# Mutating a nanobody against Altered inheritance of mitochondria protein 1

The target is Altered inheritance of mitochondria protein 1, from Saccharomycetales: MFRSLARKLPQARLGRRFLSSDMDEYETMIYKKLAQELEPSNLSVRDISGGCGSMFAINIESPKFKGLPMIKQHRLVNELLKDEIAKWHGLQLKTKAKK

The starting nanobody, numbered sequentially along its chain, is: DVQLVESGGGLVQAGGSLRLSCAASGFTFSDYYMYWGRQAPGKGREWVSGIDPIGELTAYASSVKGRFTISRDNAKNTLYLQMNNLKPEDTALYYCVKPADPSVMRIGFLDDDDYWGQGTQVTVSS

Here is the predicted structure of the unmutated complex.
Amino acid sequence: MFRSLARKLPQARLGRRFLSSDMDEYETMIYKKLAQELEPSNLSVRDISGGCGSMFAINIESPKFKGLPMIKQHRLVNELLKDEIAKWHGLQLKTKAKK
Amino acid sequence: DVQLVESGGGLVQAGGSLRLSCAASGFTFSDYYMYWGRQAPGKGREWVSGIDPIGELTAYASSVKGRFTISRDNAKNTLYLQMNNLKPEDTALYYCVKPADPSVMRIGFLDDDDYWGQGTQVTVSS
Repeated sequence: MFRSLARKLPQARLGRRFLSSDMDEYETMIYKKLAQELEPSNLSVRDISGGCGSMFAINIESPKFKGLPMIKQHRLVNELLKDEIAKWHGLQLKTKAKK
Repeated sequence: DVQLVESGGGLVQAGGSLRLSCAASGFTFSDYYMYWGRQAPGKGREWVSGIDPIGELTAYASSVKGRFTISRDNAKNTLYLQMNNLKPEDTALYYCVKPADPSVMRIGFLDDDDYWGQGTQVTVSS
């Protein structure tokens, strides 16, 4: 079911530092790229492949999505991350326009 | 009371074609990404294809790309999978899948906690 990697589970248990200690270096690189390009009001990037770096869940709310239908919002993210997504085995993407 | 009822499966020789249908009810069909998944005997569930709410963005597993075509008819609340040039490896129980969240796009995997139909069996003989 899960990989039983004690370092990852205890990092979640160190959760008094919610924001920075839960992401690995690759997740952080993806996070920073999206943050720089889309200036999100809310952003989450999470490796859902058990630390293998091959499947990601991304949630992003951005004023750059204002006026775009959902499919064009998804397309913007896909184009920005096309080289990364080409290496991944899976993606779950949720977008929301900033009000 | 989400209901997803797949049909159109059967026995077909390799190289043949089938068209699967999924009749959807209990939700606003046109708001949702929809997916086809499949499960071969002794294997896990596999994402096959996905389509956005308006039929504009489609995606396919590499194993079926160029042979399968996903489509939808929002007036009939029906999802389709046209399967051409079928191979024995395509033998599986095929499921229609509705995500719980209408705003989510998935490529390459499905969530067991989404809504799954009962499936329609496709058997491809060599």

All structures and binding effects described here are computed rather than measured, and the predictions may be mistaken.

1. The first variant has glutamine in place of Met105, a CDR3 residue that lies against the target's His74, Asn78, Leu91 and Leu93 and shares a backbone hydrogen bond with Leu93. The predicted effect is positive, and this variant becomes the baseline. Gln105 keeps the backbone bond and the His74 and Leu93 contacts, and adds a hydrogen bond to Asn78, while the binder's Ile107 settles against Leu91. An amide of similar reach to methionine probably suits this partly polar site.

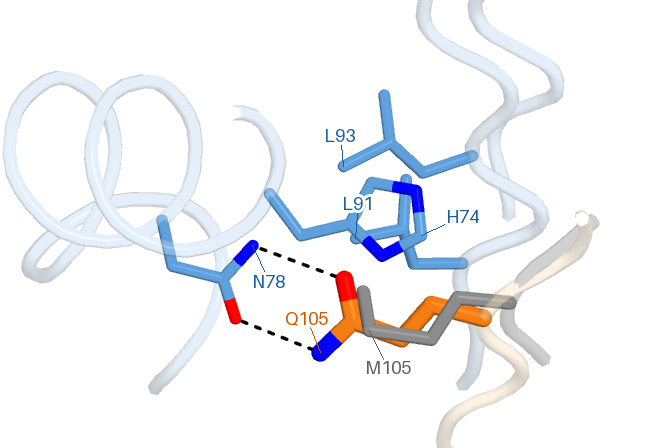
Glutamine (orange) in place of Met105 (gray), with the target's His74, Asn78, Leu91 and Leu93 (blue). These views use one predicted model apiece and draw its polar contacts as dashes; a bond that most other predictions lack is treated as absent in the text.

2. Leucine goes in place of Gly108, which only grazes the target's His89 and Gly90 from CDR3. This mutation is expected to hurt, and the baseline stands. Leu108 rests on His89, but the binder's Phe109 loses contact with the target's Leu91, suggesting that a side chain here disturbs the loop's fit.

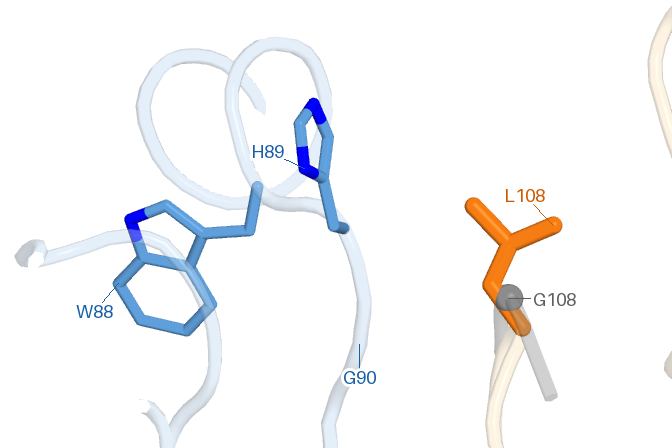
Leucine in place of Gly108, with the target's Trp88, His89 and Gly90.

3. Valine in place of Gln105 alters the residue that touches the target's His74 and Leu93 and hydrogen-bonds to Asn78. The change is predicted to be very damaging and is dropped. Val105 retains the backbone bond and His74 contact but loses the Asn78 bond and the packing against Leu93, although the binder's Ser103 now meets the target's Met70. Methionine also lacked the Asn78 bond, so valine's short, branched shape is probably part of the cost.

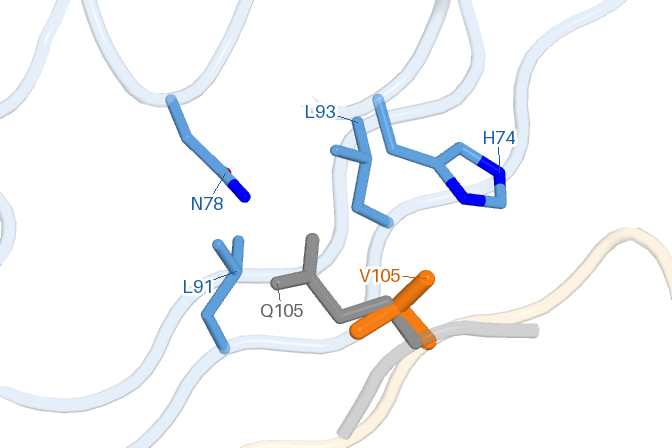
Valine in place of Gln105, with the target's His74, Asn78, Leu91 and Leu93.

4. With glycine in place of Arg106, CDR3 gives up a long side chain that in the baseline only brushes the target's Leu91 and Gln92. The predicted effect is strongly negative, so arginine stays. Gly106 brushes the same two residues, and the contacts do not explain the loss. Arginine does hydrogen-bond to Gln92 in the starting model, an option that may matter.

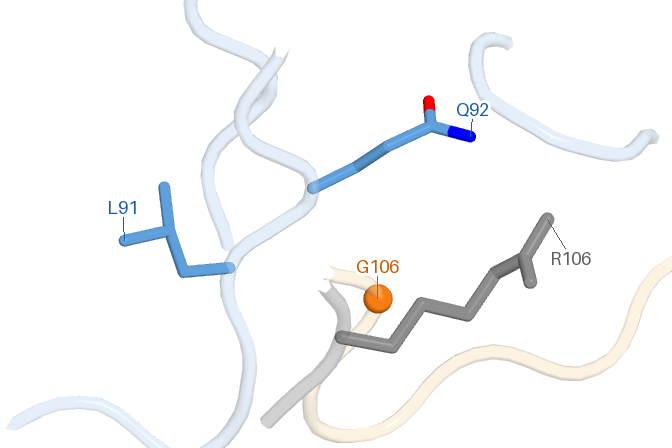
Glycine in place of Arg106, with the target's Leu91 and Gln92.

5. The next variant puts alanine in place of Arg106, again at the fringe of the target's Leu91 and Gln92. It is expected to hurt badly and is set aside. Ala106 makes only a faint contact with Leu91, and the binder's Ile107 no longer presses against that residue. Since alanine and glycine both fare poorly, the likely cause is the missing arginine side chain more than glycine's flexibility.

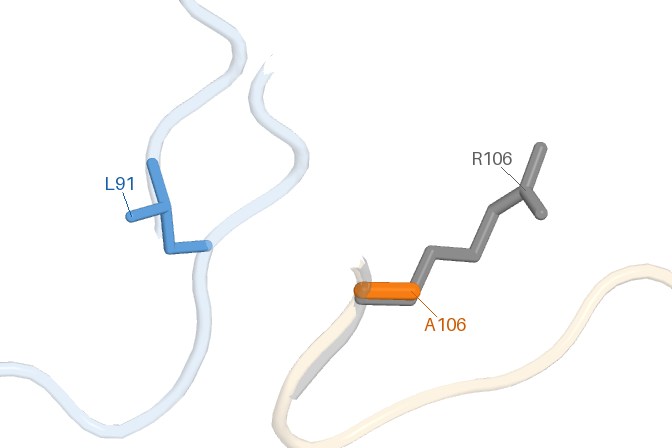
Alanine in place of Arg106 near the target's Leu91, with the old binder laid onto the new pose.

6. In CDR2, arginine goes in place of Leu57, which has only a glancing contact with the target's Asn78. The mutation is predicted to be advantageous and joins Gln105 in the baseline. Arg57 forms a salt bridge with the target's Glu79 and lies along Arg75. The new pairing and packing on this helix apparently outweigh the repulsion between the two arginines.

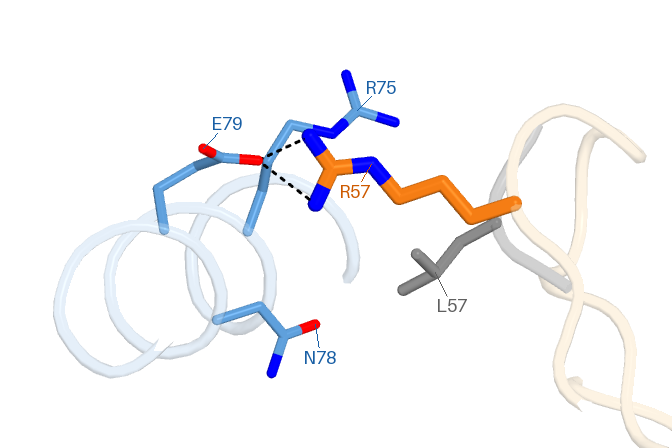
Arginine in place of Leu57, with the target's Arg75, Asn78 and Glu79 and the old binder laid onto the new pose.

7. Threonine in place of Asp112 removes a charge from a CDR3 position with no lasting target contact. This is predicted to be tolerated, without gain, and the baseline keeps aspartate. Thr112 touches the target's Ala6 and Arg7, near the N-terminus and outside the main site, where contact seems to add little.

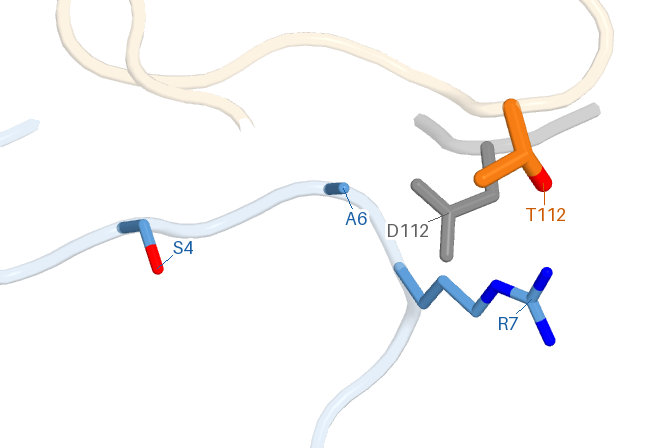
Threonine in place of Asp112, with the target's Ser4, Ala6 and Arg7.

8. Alanine in place of Gly108 adds a methyl group where the binder skims the target's His89 and Gly90. The predicted effect is negative, and glycine is retained. Ala108 skims the same residues, and the binder's Asp52 gains a salt bridge with the target's Arg75, so the contacts offer no explanation. The loop may need a backbone conformation that glycine adopts most easily.

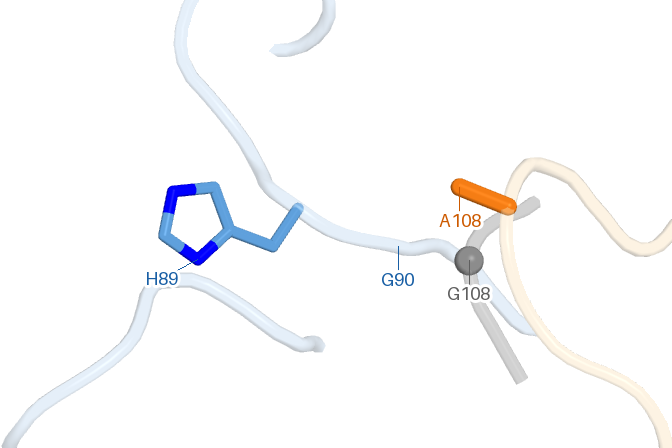
Alanine in place of Gly108, with the target's His89 and Gly90.

9. Tyrosine is introduced in place of Asp113, another CDR3 residue with no consistent hold on the target. The predicted effect is neutral, and the mutation is not carried forward. Tyr113 finds no steady partner either, which probably explains the indifference. The bridge from the binder's Asp52 to the target's Arg75 appears again, with no net benefit.

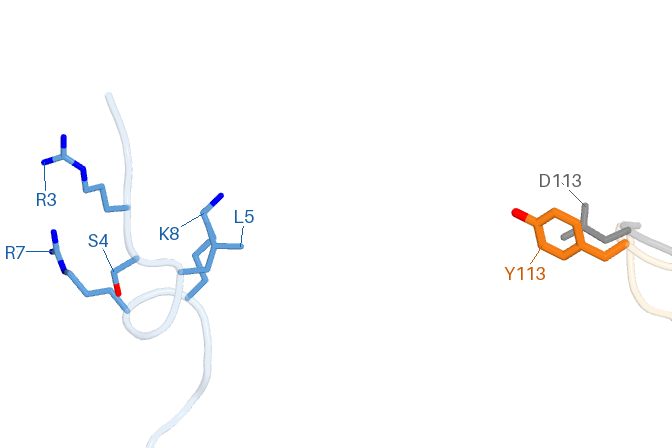
Tyrosine in place of Asp113, with the target's Arg3, Ser4, Leu5, Arg7 and Lys8.

10. In CDR1, phenylalanine goes in place of Tyr33, which sits against the target's Met70 and His74 and hydrogen-bonds to His74. The mutation is predicted to be severely damaging, and the baseline is unchanged. The variant cannot be placed reliably on the target, so its contacts are unknown. As only a hydroxyl is removed, the bond to His74 is plausibly an anchor for the interface.

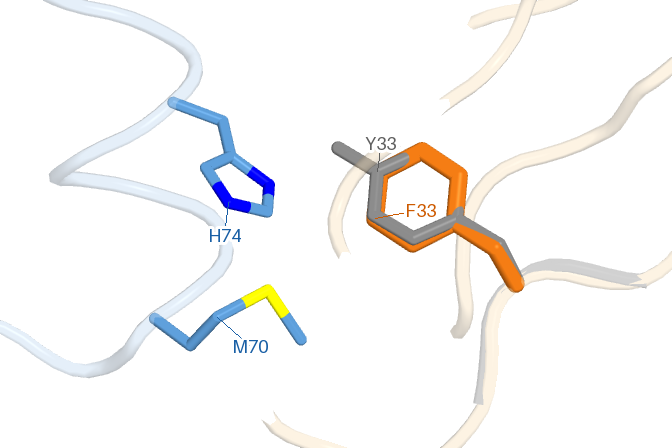
Phenylalanine in place of Tyr33, with the target's Met70 and His74 and the variant laid onto the earlier design's pose.

11. Isoleucine in place of Phe109 exchanges a CDR3 ring that covers the target's Ile48, Met55, Gly90, Leu91 and Gln92 for a smaller aliphatic group. This is expected to help, and Ile109 enters the baseline beside Arg57 and Gln105. It keeps all those contacts except Ile48. The contacts alone do not account for the gain, though a compact hydrophobic side chain may sit more comfortably on these strands.

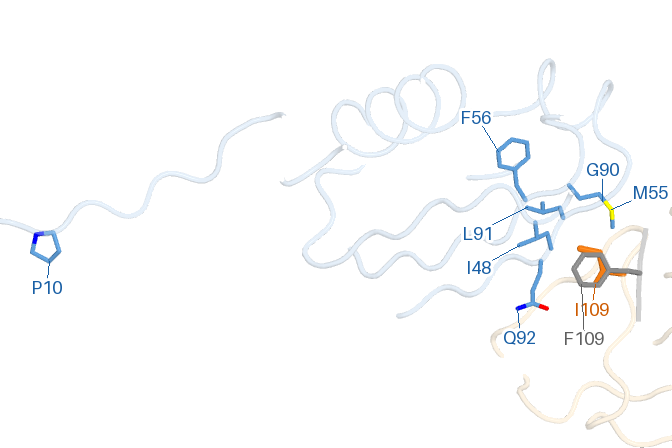
Isoleucine in place of Phe109, with target residues including Ile48, Met55, Gly90, Leu91 and Gln92.

12. Phenylalanine is placed at position 108 in place of glycine, which now lightly touches the target's Met55, His89 and Gly90. A strongly negative effect is predicted, so the baseline holds. Phe108 leans on His89 and Gly90, but the extra contact does not pay. Alanine, leucine and phenylalanine all lose here, the bulkiest by the most, which suggests that the loop needs glycine's small size or backbone freedom.

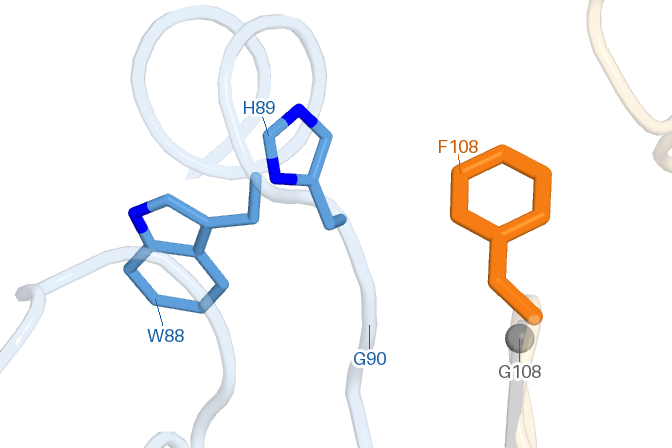
Phenylalanine in place of Gly108, with the target's Trp88, His89 and Gly90.

13. Histidine in place of Gln105 changes the residue that contacts the target's His74, hydrogen-bonds to Asn78 and pairs with the Leu93 backbone. It is expected to hurt greatly, and glutamine remains. His105 preserves all three interactions and also lies against Leu93, leaving the loss unexplained by contacts. Taken with valine, it hints that the site prefers a flexible, unbranched chain such as that of glutamine or methionine.

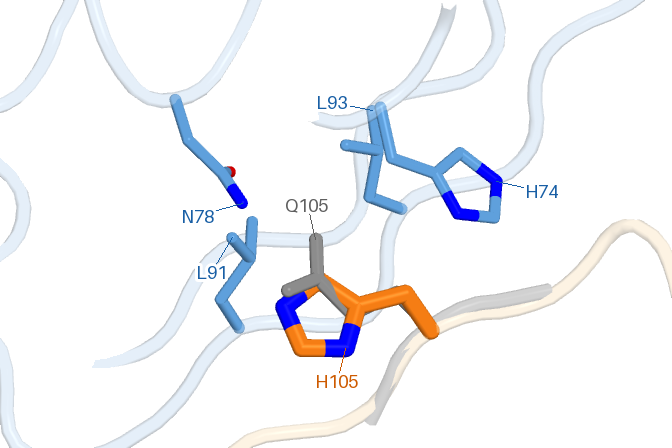
Histidine in place of Gln105, with the target's His74, Asn78, Leu91 and Leu93.

14. Alanine goes in place of Pro102, a CDR3 residue in marginal contact with the target's Met70. The change is predicted to be tolerated but no better, and is not adopted. Ala102 touches Met70 just as faintly, so the proline ring seems to matter little.

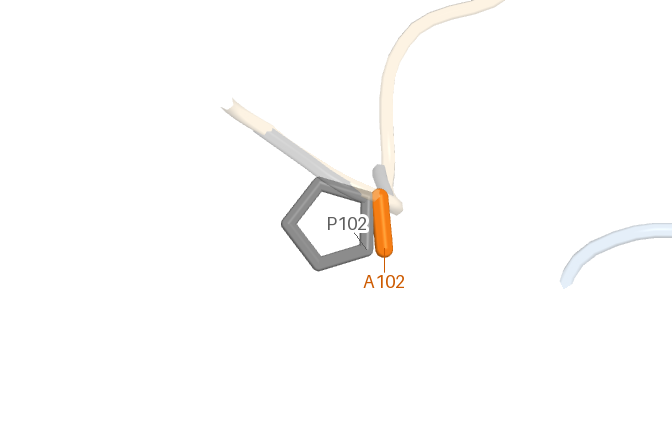
Alanine in place of Pro102, with the old binder laid onto the new pose and no target residue close enough to draw.

15. Aspartate in place of Ser103 adds a charge at a CDR3 residue whose backbone hydrogen-bonds to the target's His74. The mutation is expected to make little difference, and serine stays. Asp103 keeps that bond and lies against the target's Lys94 without forming a salt bridge. A bond made by the backbone is presumably indifferent to this exchange.

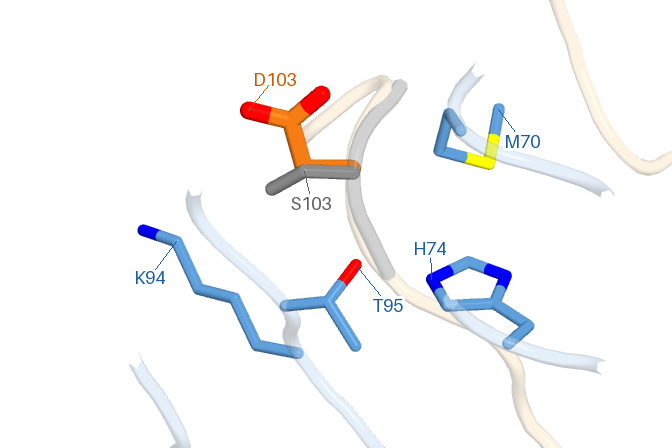
Aspartate in place of Ser103, with the target's Met70, His74, Lys94 and Thr95.

16. Serine in place of Asp101 removes the CDR3 carboxylate that forms a salt bridge with the target's Lys94. The predicted effect is negative, and aspartate is kept. Ser101 has no stable target contact, so the lost charge pair is the likely reason.

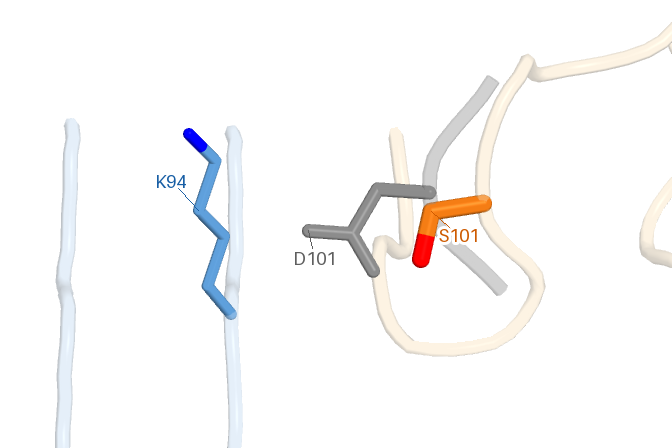
Serine in place of Asp101, with the target's Lys94.

The best design overall combines arginine in place of Leu57, glutamine in place of Met105 and isoleucine in place of Phe109. It has a confidently modelled interface and is predicted to bind far better than the starting nanobody.

Its sequence is: DVQLVESGGGLVQAGGSLRLSCAASGFTFSDYYMYWGRQAPGKGREWVSGIDPIGERTAYASSVKGRFTISRDNAKNTLYLQMNNLKPEDTALYYCVKPADPSVQRIGILDDDDYWGQGTQVTVSS

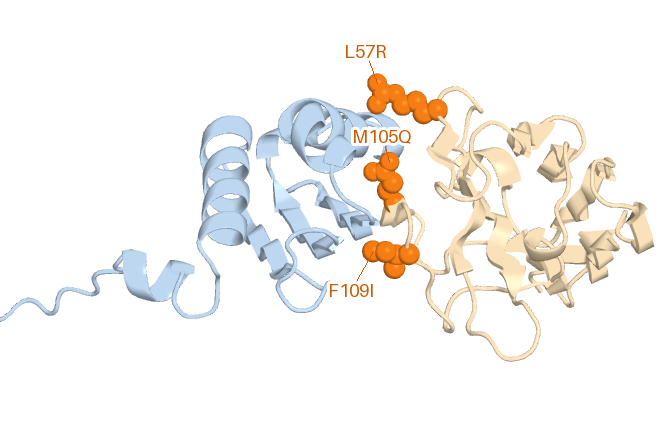
The final complex, with the target pale blue, the binder pale orange and the side chains that differ from the start as orange spheres.

The predictions favor a binder that engages both a helix and a strand of this target. On the helix, the binder's Tyr33 needs its hydroxyl, probably for the target's His74, and position 105 does best as glutamine, bonded to Asn78. In CDR2, arginine at 57 pairs with the target's Glu79, while the binder's Asp52 and Glu56, neither of them varied, pair with Arg75, and residues 52 to 54 cover Ile71.

Along the strand, binder residues 105 and 107 make backbone bonds to the target's Leu93 and Leu91. The predictions favor an acid at binder position 101 for Lys94, arginine at 106 beside Gln92, glycine at 108, and a compact hydrophobic residue at 109 over Met55 and Leu91. They argue against adding a side chain at 108, shortening 106, putting valine or histidine at 105, and removing the hydroxyl at 33 or the charge at 101. The mutations tried at binder positions 102, 103, 112 and 113 are predicted to change little.